# Minibinder mutants against the chaperone NapD

The target is the chaperone NapD from Rhodoferax sp.

Target sequence: MNISSAIVYAKPLHEARLLRQLKELPGVEIHANTDDGRLIVTLECDNDVQAVDLYKTIEHLPGALSVAMIFQQTEPNPEQELTPCK

Starting binder sequence: SKSRRRELKELLIILALLKAMELSGLPEEVRERIEEFERMLREAAEEEDPEEAIEELIELAREILEDAADVDEEQRIKIVNAARIILRRLQ

Predicted structure:
């Protein structure tokens, strides 16, 4: 499991377009937007490869100017981390 | 565990919100506290038992948001409010 947070910068006048594009992507959650075209998002993926692919997908969205990765956390296989109550 | 993963996820969101505030022109002292928060979060994510670090991060975030809320700026207010909602869930 990979979870990361990022700031996505919208192209001028394309903020609404970018919002719609991001809402269509599985694993992307929008937490805030600013009036100056910045969107605060999290990316939640099954593994690091999918996280890289999702990041690149967002970076190439027609409404996106750029993406700044703020922080990421990788967890081992979730099934191996599931423990009974202890 | 589930609780630790959820807490770390919410702290990651808070960090991204704090970083967005830096671009709106914060006092130097507030920016330094955001850098401290980022460093502490990075260290906590690597710890086997991060419970104390997470509690310190929650308190530091609260202090940063109080200082940032005193500056009258529309963009910052949106960010502060979003971060406060998330922080409330960590308590």
């Amino acid at each position: 499991m990979n979870i990361s947070s990022a700031i996505v910068y919208a192209k001028p006048l394309h903020e609404a377009r970018l919002l719609r594009q991001l809402k269509e992507l599985p694993g992307v959650e929008i937490h805030a937007n600013t009036d100056d075209g910045r969107l605060i998002v999290t990316l939640e993926c099954d593994n690091d490869v999918q996280a890289v692919d999702l990041y690149k997908t967002i970076e190439h969205l027609p409404g996106a100017l750029s993406v700044a990765m703020i922080f990421q956390q990788t967890e081992p296989n979730p099934e191996q981390e599931l423990t009974p109550c202890k | 565990s589930k609780s630790r993963r959820r807490e770390l996820k919410e702290l990651l969101i808070i960090l991204a919100l704090l970083k967005a505030m830096e671009l709106s022109g914060l006092p130097e002292e507030v920016r330094e506290r955001i850098e401290e928060f980022e460093r502490m979060l990075r260290e906590a994510a690597e710890e086997e038992d991060p419970e104390e670090a997470i509690e310190e991060l929650i308190e530091l975030a609260r202090e940063i948001l109080e200082d940032a809320a005193d500056v009258d700026e529309e963009q910052r207010i949106k960010i502060v409010n979003a971060a406060r909602i998330i922080l409330r869930r960590l308590q």

All structures and binding outcomes here come from computational prediction, not from measurement.

## 1. Positions 55 and 76

This mutant has arginine in place of Glu55 in helix 3 and isoleucine in place of Arg76 in helix 4. Neither original residue keeps contact with the target.

The sequence containing these replacements is predicted to bind about as tightly as the starting binder, which remains the parent sequence. The new side chains also stay off the interface, and binder Gln75 stops resting on target Asp36 at no apparent cost.

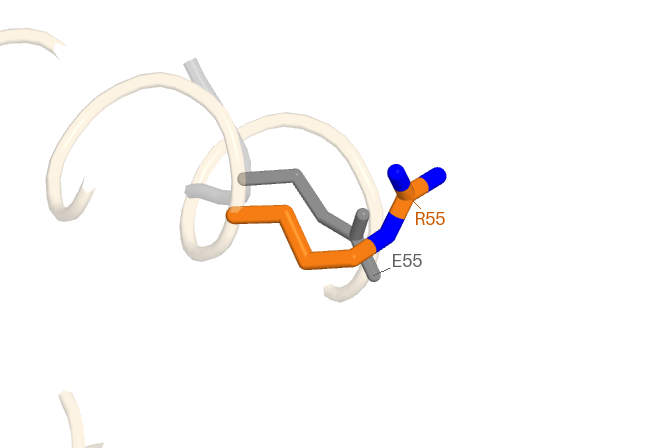
Arginine (orange) in place of binder Glu55 (gray), with no target residue (blue in close-ups) near enough to draw. Each close-up shows one of several predicted models, with close polar atoms joined by dashes; some don't hold up in repeat predictions, and the text doesn't count them.

## 2. Position 75

Tyrosine goes in place of Gln75, a helix 4 residue that lies against target Asp36 and hydrogen bonds to target Arg38.

The Tyr75 variant is expected to bind about as strongly as the parent sequence and is not kept. The ring lies against target Ile7, Arg38 and Ile40, and the binder shifts. Its Leu17 reaches target His31, but its Lys9, Leu12 and Leu15 lose their links to target Glu29, Ser5 and Ile70, respectively. Gains and losses seem to cancel.

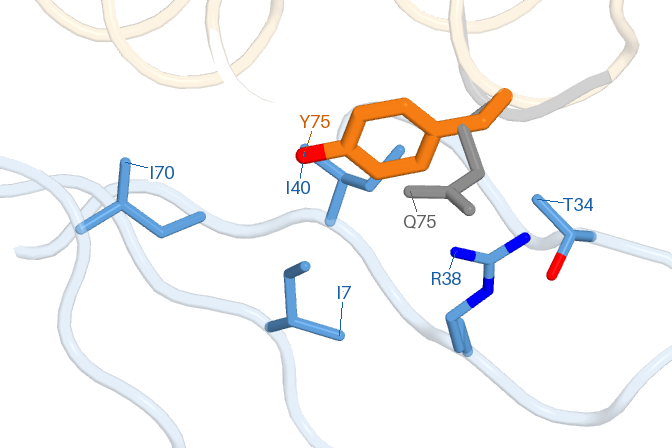
Tyrosine in place of binder Gln75 near target Ile7, Arg38 and Ile40, with the old binder laid onto the new pose.

## 3. Position 12

Methionine goes in place of Leu12 in helix 1. The leucine touches target Ile3 and Phe71 and has a backbone hydrogen bond to target Ser5.

This replacement is predicted to be a large improvement, and the mutant becomes the parent sequence. Met12 keeps those contacts and adds target Ser4. Its longer, unbranched side chain presumably fits along the target strand more closely while staying hydrophobic.

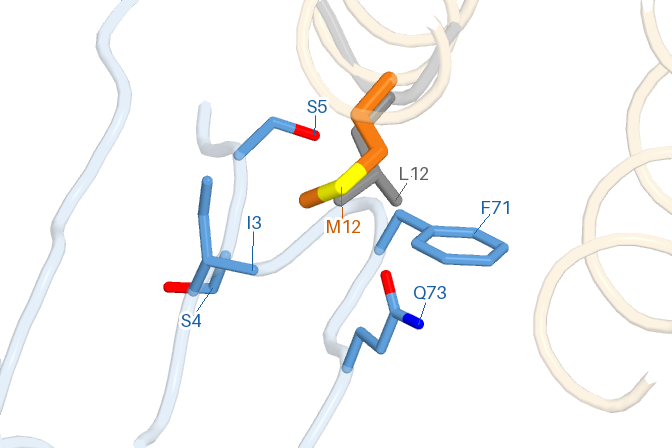
Methionine in place of binder Leu12, with target Ile3, Ser4, Ser5, Phe71 and Gln73.

## 4. Positions 9 and 15

Helix 1 takes arginine in place of Lys9 and tryptophan in place of Leu15. The lysine lies on target Ile3 and Thr42 and forms salt bridges with target Glu29 and Glu44. The leucine covers target Ile70 and Phe71.

The sequence containing this pair is predicted to bind far more loosely, so the parent sequence stays. No reliable bound arrangement emerges. The bulky indole may crowd the interface, or arginine may fit the lysine's site poorly, but the effects cannot be separated.

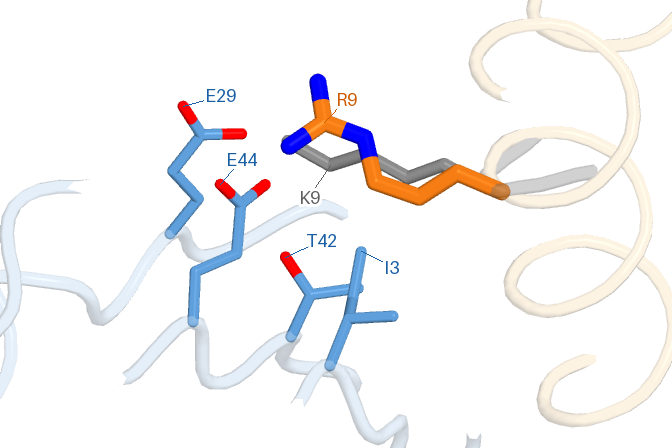
Arginine in place of binder Lys9, laid onto the earlier pose beside target Ile3, Glu29, Thr42 and Glu44.

## 5. Positions 23 and 75

This mutant has glutamate in place of Leu23 in helix 1 and asparagine in place of Gln75 in helix 4. The leucine has no lasting target contact, while the glutamine currently rests on target Thr34 and Asp36.

The variant is predicted to bind more strongly, and both replacements enter the parent sequence. Glu23 lies against target Tyr9, hydrogen bonds to it and forms a salt bridge with target Arg38. Binder Asn75 keeps target Thr34 and hydrogen bonds to target Asp36 and the Asp35 backbone. Either set of new polar contacts could account for the gain.

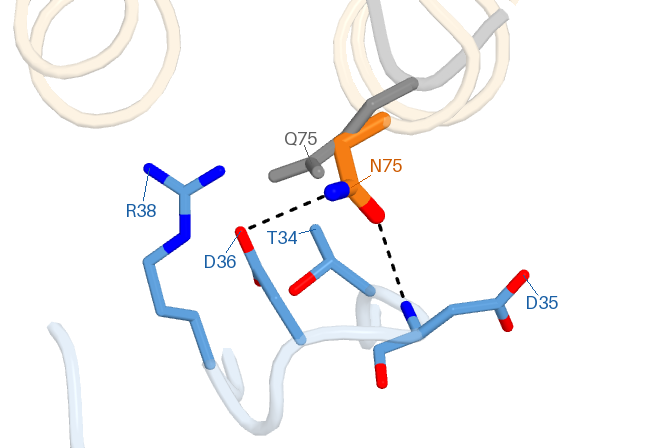
Asparagine in place of binder Gln75, with target Thr34, Asp35, Asp36 and Arg38.

## 6. Positions 15 and 41

Aspartate goes in place of Leu15 in helix 1, and isoleucine in place of Leu41 in helix 2. Both leucines touch target Phe71, and Leu15 also meets target Ile70.

The pair is a predicted setback and is dropped. Asp15 only grazes those residues and Ile41 loses steady contact, although binder Met12 and Ala16 gain neighbors. A charge beside a hydrophobic patch is a plausible cause, as it sheds water at a cost, but the isoleucine may contribute.

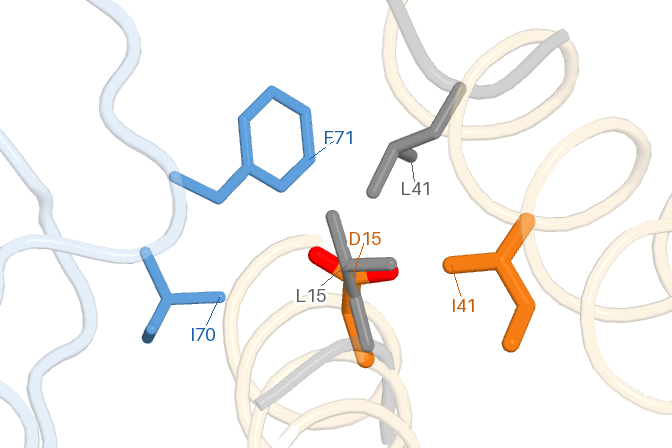
Aspartate in place of binder Leu15 and isoleucine in place of Leu41, with target Ile70 and Phe71.

## 7. Position 51

Threonine goes in place of Glu51, a helix 3 residue with no regular partner on the target.

The sequence containing Thr51 is expected to bind with essentially unchanged tightness, and the parent sequence stays. Threonine is likewise off the interface, which probably explains why removing the charge matters little.

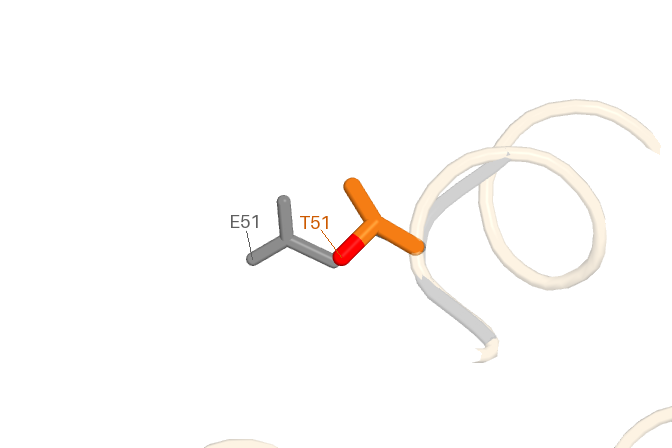
Threonine in place of binder Glu51, with no target residue close enough to show.

## 8. Positions 16 and 78

This mutant has tyrosine in place of Ala16 in helix 1 and arginine in place of Lys78 in helix 4. The alanine sits against target Ile70. The lysine pairs with target Asp35 and hydrogen bonds to the backbone of target Asn33.

The variant is predicted to bind far less strongly and is discarded. It cannot be placed on the target with confidence. Arginine preserves the charge, so a large ring in a methyl group's space is the likelier cause, though this is not isolated.

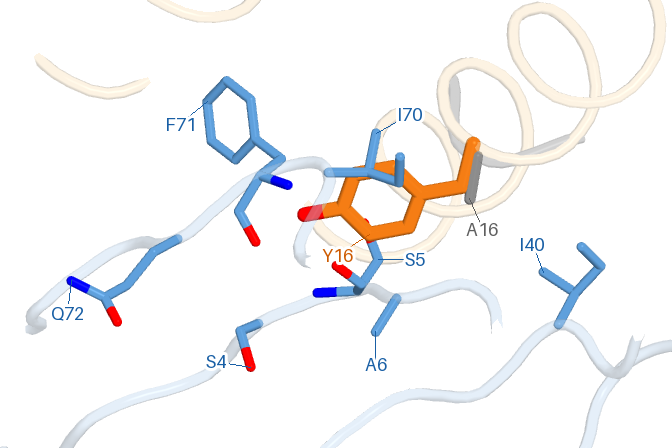
Tyrosine in place of binder Ala16, laid onto the earlier pose near target Ser5, Ala6, Ile40 and Ile70.

## 9. Positions 9, 41 and 45

Histidine goes in place of Lys9 in helix 1, with valine in place of Leu41 and asparagine in place of Ala45 in helix 2. On the target, the lysine engages Ile3, Thr42, Glu29 and Glu44, the leucine meets Phe71, and the alanine skims Phe71 and Gln73.

The combination is expected to be a large setback and is not kept. His9 retains only target Ile3, Val41 hardly reaches target Phe71, and Asn45 settles against target Gln73. Binder Met12 also gains target Gln73 but loses Ser4 and Ser5. The missing salt bridges and thinner packing may both contribute.

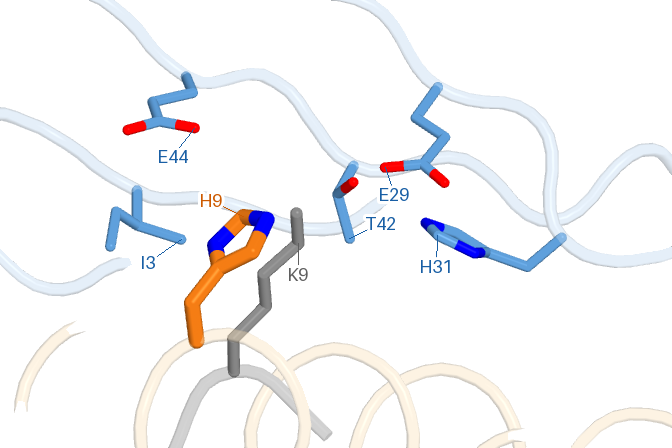
Histidine in place of binder Lys9, with target Ile3, Glu29, His31, Thr42 and Glu44.

## 10. Positions 9, 13 and 75

This mutant has tyrosine in place of Lys9, phenylalanine in place of Ile13 and histidine in place of Asn75. In helix 1, the lysine bridges target Glu29 and Glu44, and the isoleucine lies on target His31 and Thr42. The asparagine in helix 4 contacts target Thr34 through Asp36.

The sequence containing these replacements is predicted to bind far more loosely and is set aside. No dependable complex emerges. Lost charge pairing and aromatic crowding on adjacent helical turns are possible reasons.

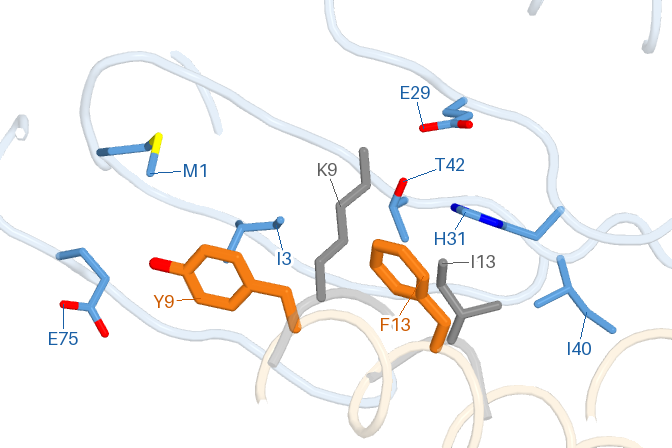
Tyrosine in place of binder Lys9 and phenylalanine in place of Ile13, near target Ile3, Glu29, His31 and Thr42.

## 11. Positions 19 and 46

Proline goes in place of Lys19, which leans on target Ile70 from helix 1. Lysine goes in place of Glu46, a helix 2 residue without lasting target contact.

The variant is expected to bind far less strongly, so the parent sequence stands. The mutant's position on the target is uncertain. Proline lacks a backbone amide hydrogen and may disrupt the main binding helix, although the charge reversal could also matter.

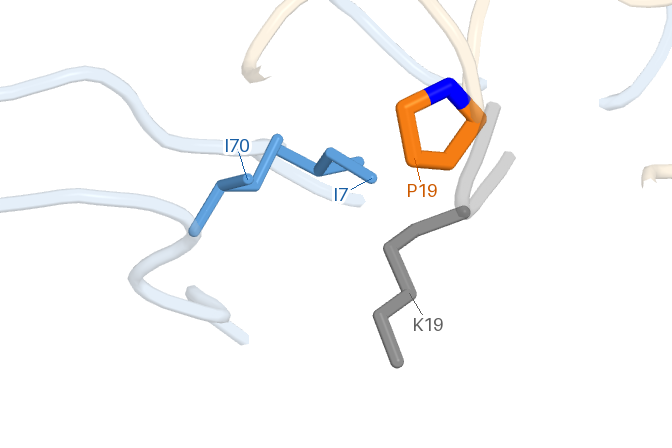
Proline in place of binder Lys19, with target Ile7 and Ile70.

## 12. Position 16

Valine goes in place of Ala16, whose methyl group meets target Ile70 from helix 1.

As modelled, this replacement is a large setback, and it is dropped. Valine touches target Ser5, Ala6, Ile40 and Ile70, but binder Met12 loses target Ser4 and the hydrogen bond to Ser5, and binder Arg5 no longer rests on target Glu75. The branched side chain seems to wedge the helix away from the sheet, so extra local contact costs fit elsewhere.

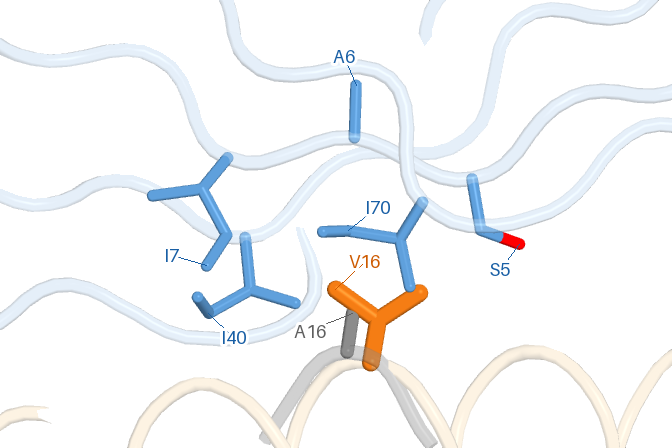
Valine in place of binder Ala16, with target Ser5, Ala6, Ile7, Ile40 and Ile70.

## 13. Position 38

Valine goes in place of Glu38, a helix 2 residue that only brushes target Ile70.

The sequence containing Val38 is predicted to bind more tightly and becomes the parent sequence. Valine merely skims target Phe71, and binder Asn75 slips off target Thr34, so the contacts do not explain the gain. Removing a charge from the edge of a hydrophobic patch may help.

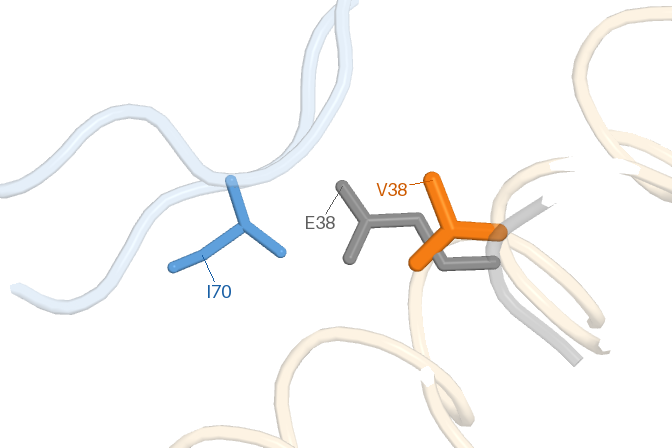
Valine in place of binder Glu38, with target Ile70.

## 14. Position 23

Methionine goes in place of Glu23 in helix 1. The glutamate touches and hydrogen bonds to target Tyr9 and pairs with target Arg38.

The Met23 variant is predicted to bind less strongly, so glutamate stays. Methionine still lies against target Tyr9 but makes neither the hydrogen bond nor the salt bridge. This single replacement suggests that the position's value lies in those polar contacts.

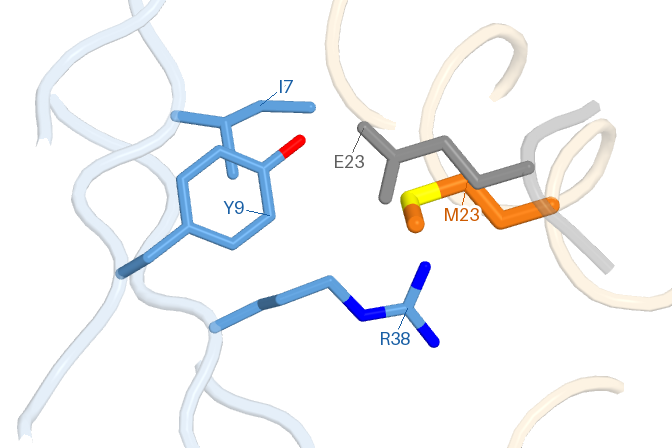
Methionine in place of binder Glu23, with target Ile7, Tyr9 and Arg38.

## 15. Position 42

Histidine goes in place of Arg42, which lies against target Phe71 from helix 2.

This replacement is predicted to be a wash, and the parent sequence keeps arginine. Histidine meets the same ring, suggesting that surface contact matters more here than a full positive charge.

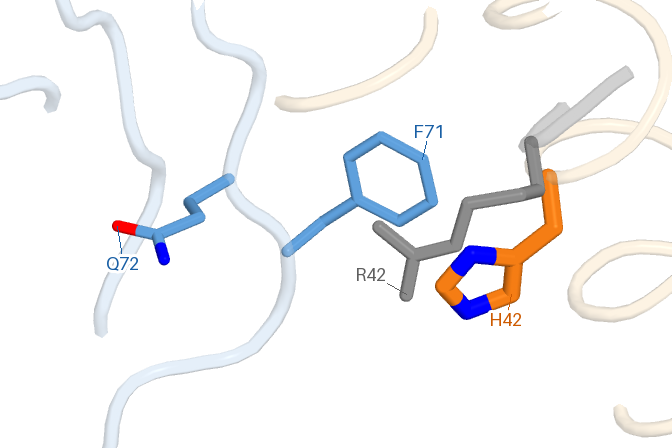
Histidine in place of binder Arg42, with target Phe71 and Gln72.

## 16. Position 17

Isoleucine goes in place of Leu17, a helix 1 residue resting on target Ile40.

The sequence containing Ile17 is expected to bind about as tightly, and leucine is retained. The contact with target Ile40 persists, so this site appears to accept either branching pattern in a hydrophobic side chain of this size.

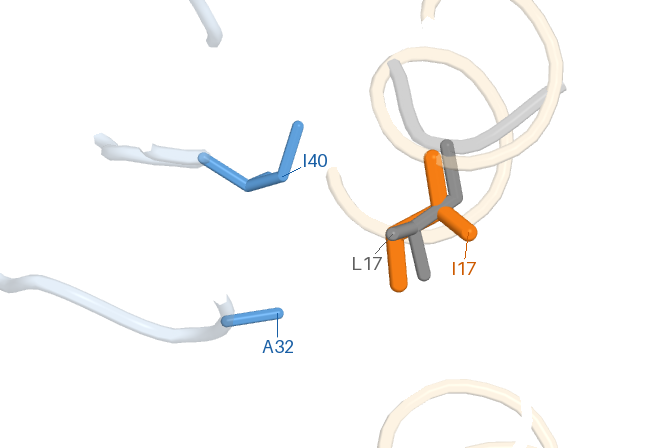
Isoleucine in place of binder Leu17, with target Ala32 and Ile40.

## 17. Positions 13, 23 and 78

Helix 1 takes valine in place of Ile13 and alanine in place of Glu23, and helix 4 takes histidine in place of Lys78. On the target, the isoleucine touches His31 and Thr42, the glutamate engages Tyr9 and Arg38, and the lysine pairs with Asp35.

The variant is predicted to bind far less strongly and is discarded. No trustworthy bound structure results. Reduced packing and lost charge pairs may add up, but each replacement's share is unknown.

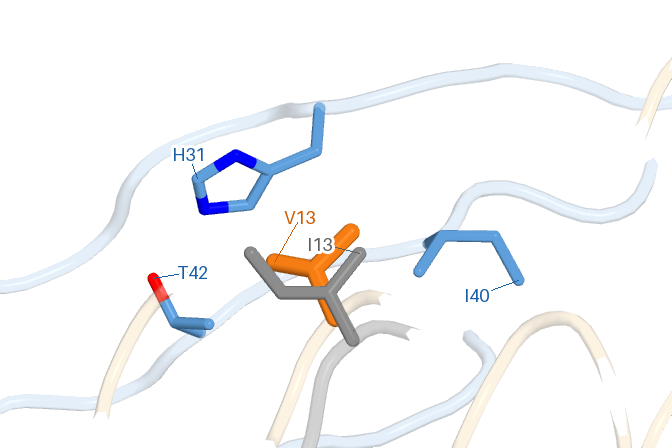
Valine in place of binder Ile13, with target His31, Ile40 and Thr42.

## 18. Position 38

Arginine goes in place of Val38, which lightly touches target Phe71 from helix 2.

This replacement is expected to be a large setback, so valine stays. The arginine finds no stable partner. Binder Arg5 trades its salt bridge with target Glu75 for contact with target Met1. Binder Leu8 and Met12 reach target Gln73, while binder Leu15 and Leu41 leave target Ile70 and Phe71, respectively. Since glutamate also fares worse than valine, the site seems to prefer a compact, uncharged residue.

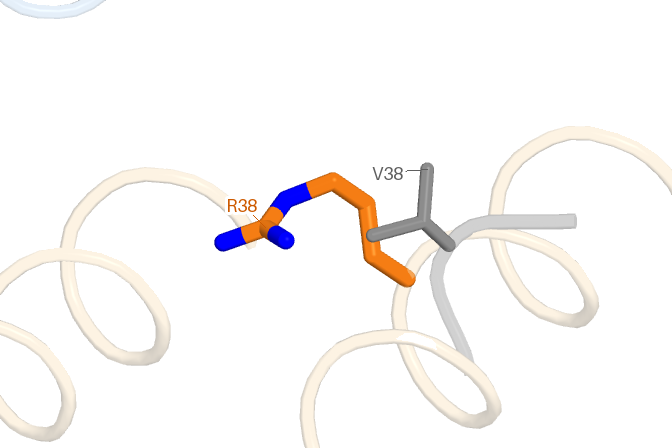
Arginine in place of binder Val38, with the old binder laid onto the new pose and no target residue near enough to draw.

## 19. Positions 2, 79 and 85

Arginine goes in place of Lys2 in the opening loop, with leucine in place of Ile79 and lysine in place of Ile85 in helix 4. Of these, only Ile79 has a steady contact, with target Thr34.

The sequence containing these replacements is predicted to bind more tightly and becomes the parent sequence. Leu79 keeps target Thr34 and binder Asn75 regains it, while Arg2 and Lys85 stay off the interface. Helix 4 may sit better, but no single replacement can be credited.

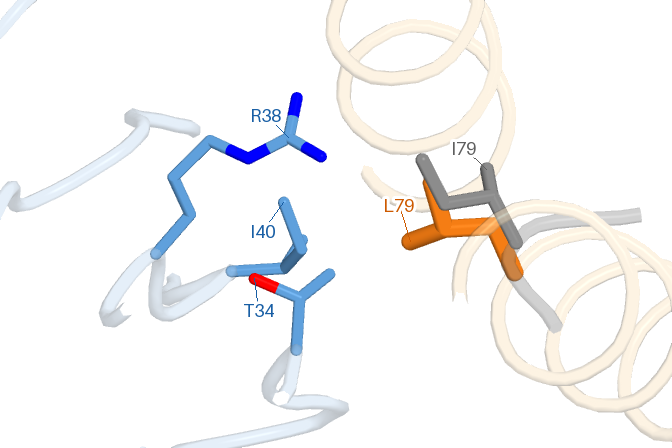
Leucine in place of binder Ile79, with target Thr34, Arg38 and Ile40.

## The final design

Mutant 19 is the best overall, with a confidently modelled interface and far better predicted binding than the start. It carries Arg2, Met12, Glu23, Val38, Asn75, Leu79 and Lys85.

Final binder sequence: SRSRRRELKELMIILALLKAMEESGLPEEVRERIEEFVRMLREAAEEEDPEEAIEELIELAREILEDAADVDEENRIKLVNAARKILRRLQ

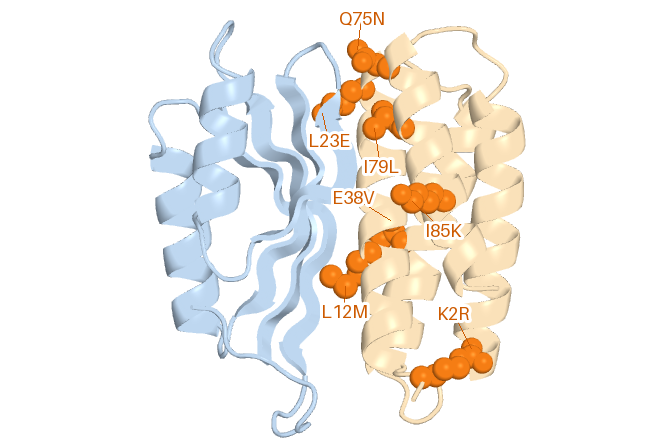
The final complex, with the target pale blue, the binder pale orange and side chains that differ from the start as orange spheres.

## What NapD wants from a binder

The predictions favor an unbroken helix 1 lying close against the target's strands, with charge pairs flanking a hydrophobic middle. Binder Lys9 pairs with target Glu29 and Glu44, and binder Glu23 engages target Tyr9 and Arg38. Between them, the favored residues are a flexible methionine at 12, a small alanine at 16 and aliphatic side chains at 13, 15 and 17.

In helix 2, the predictions favor Leu41 and either arginine or histidine at 42 against target Phe71, with a compact nonpolar residue at 38. In helix 4, Asn75, Lys78 and Leu79 meet target Asn33 through Asp35, though their individual contributions are unresolved.

Single replacements argue against extra bulk at binder position 16, charge at 38 and loss of the glutamate at 23. Combined replacements argue, less directly, against replacing Lys9, putting a charge or a large ring at 15, and introducing proline into helix 1.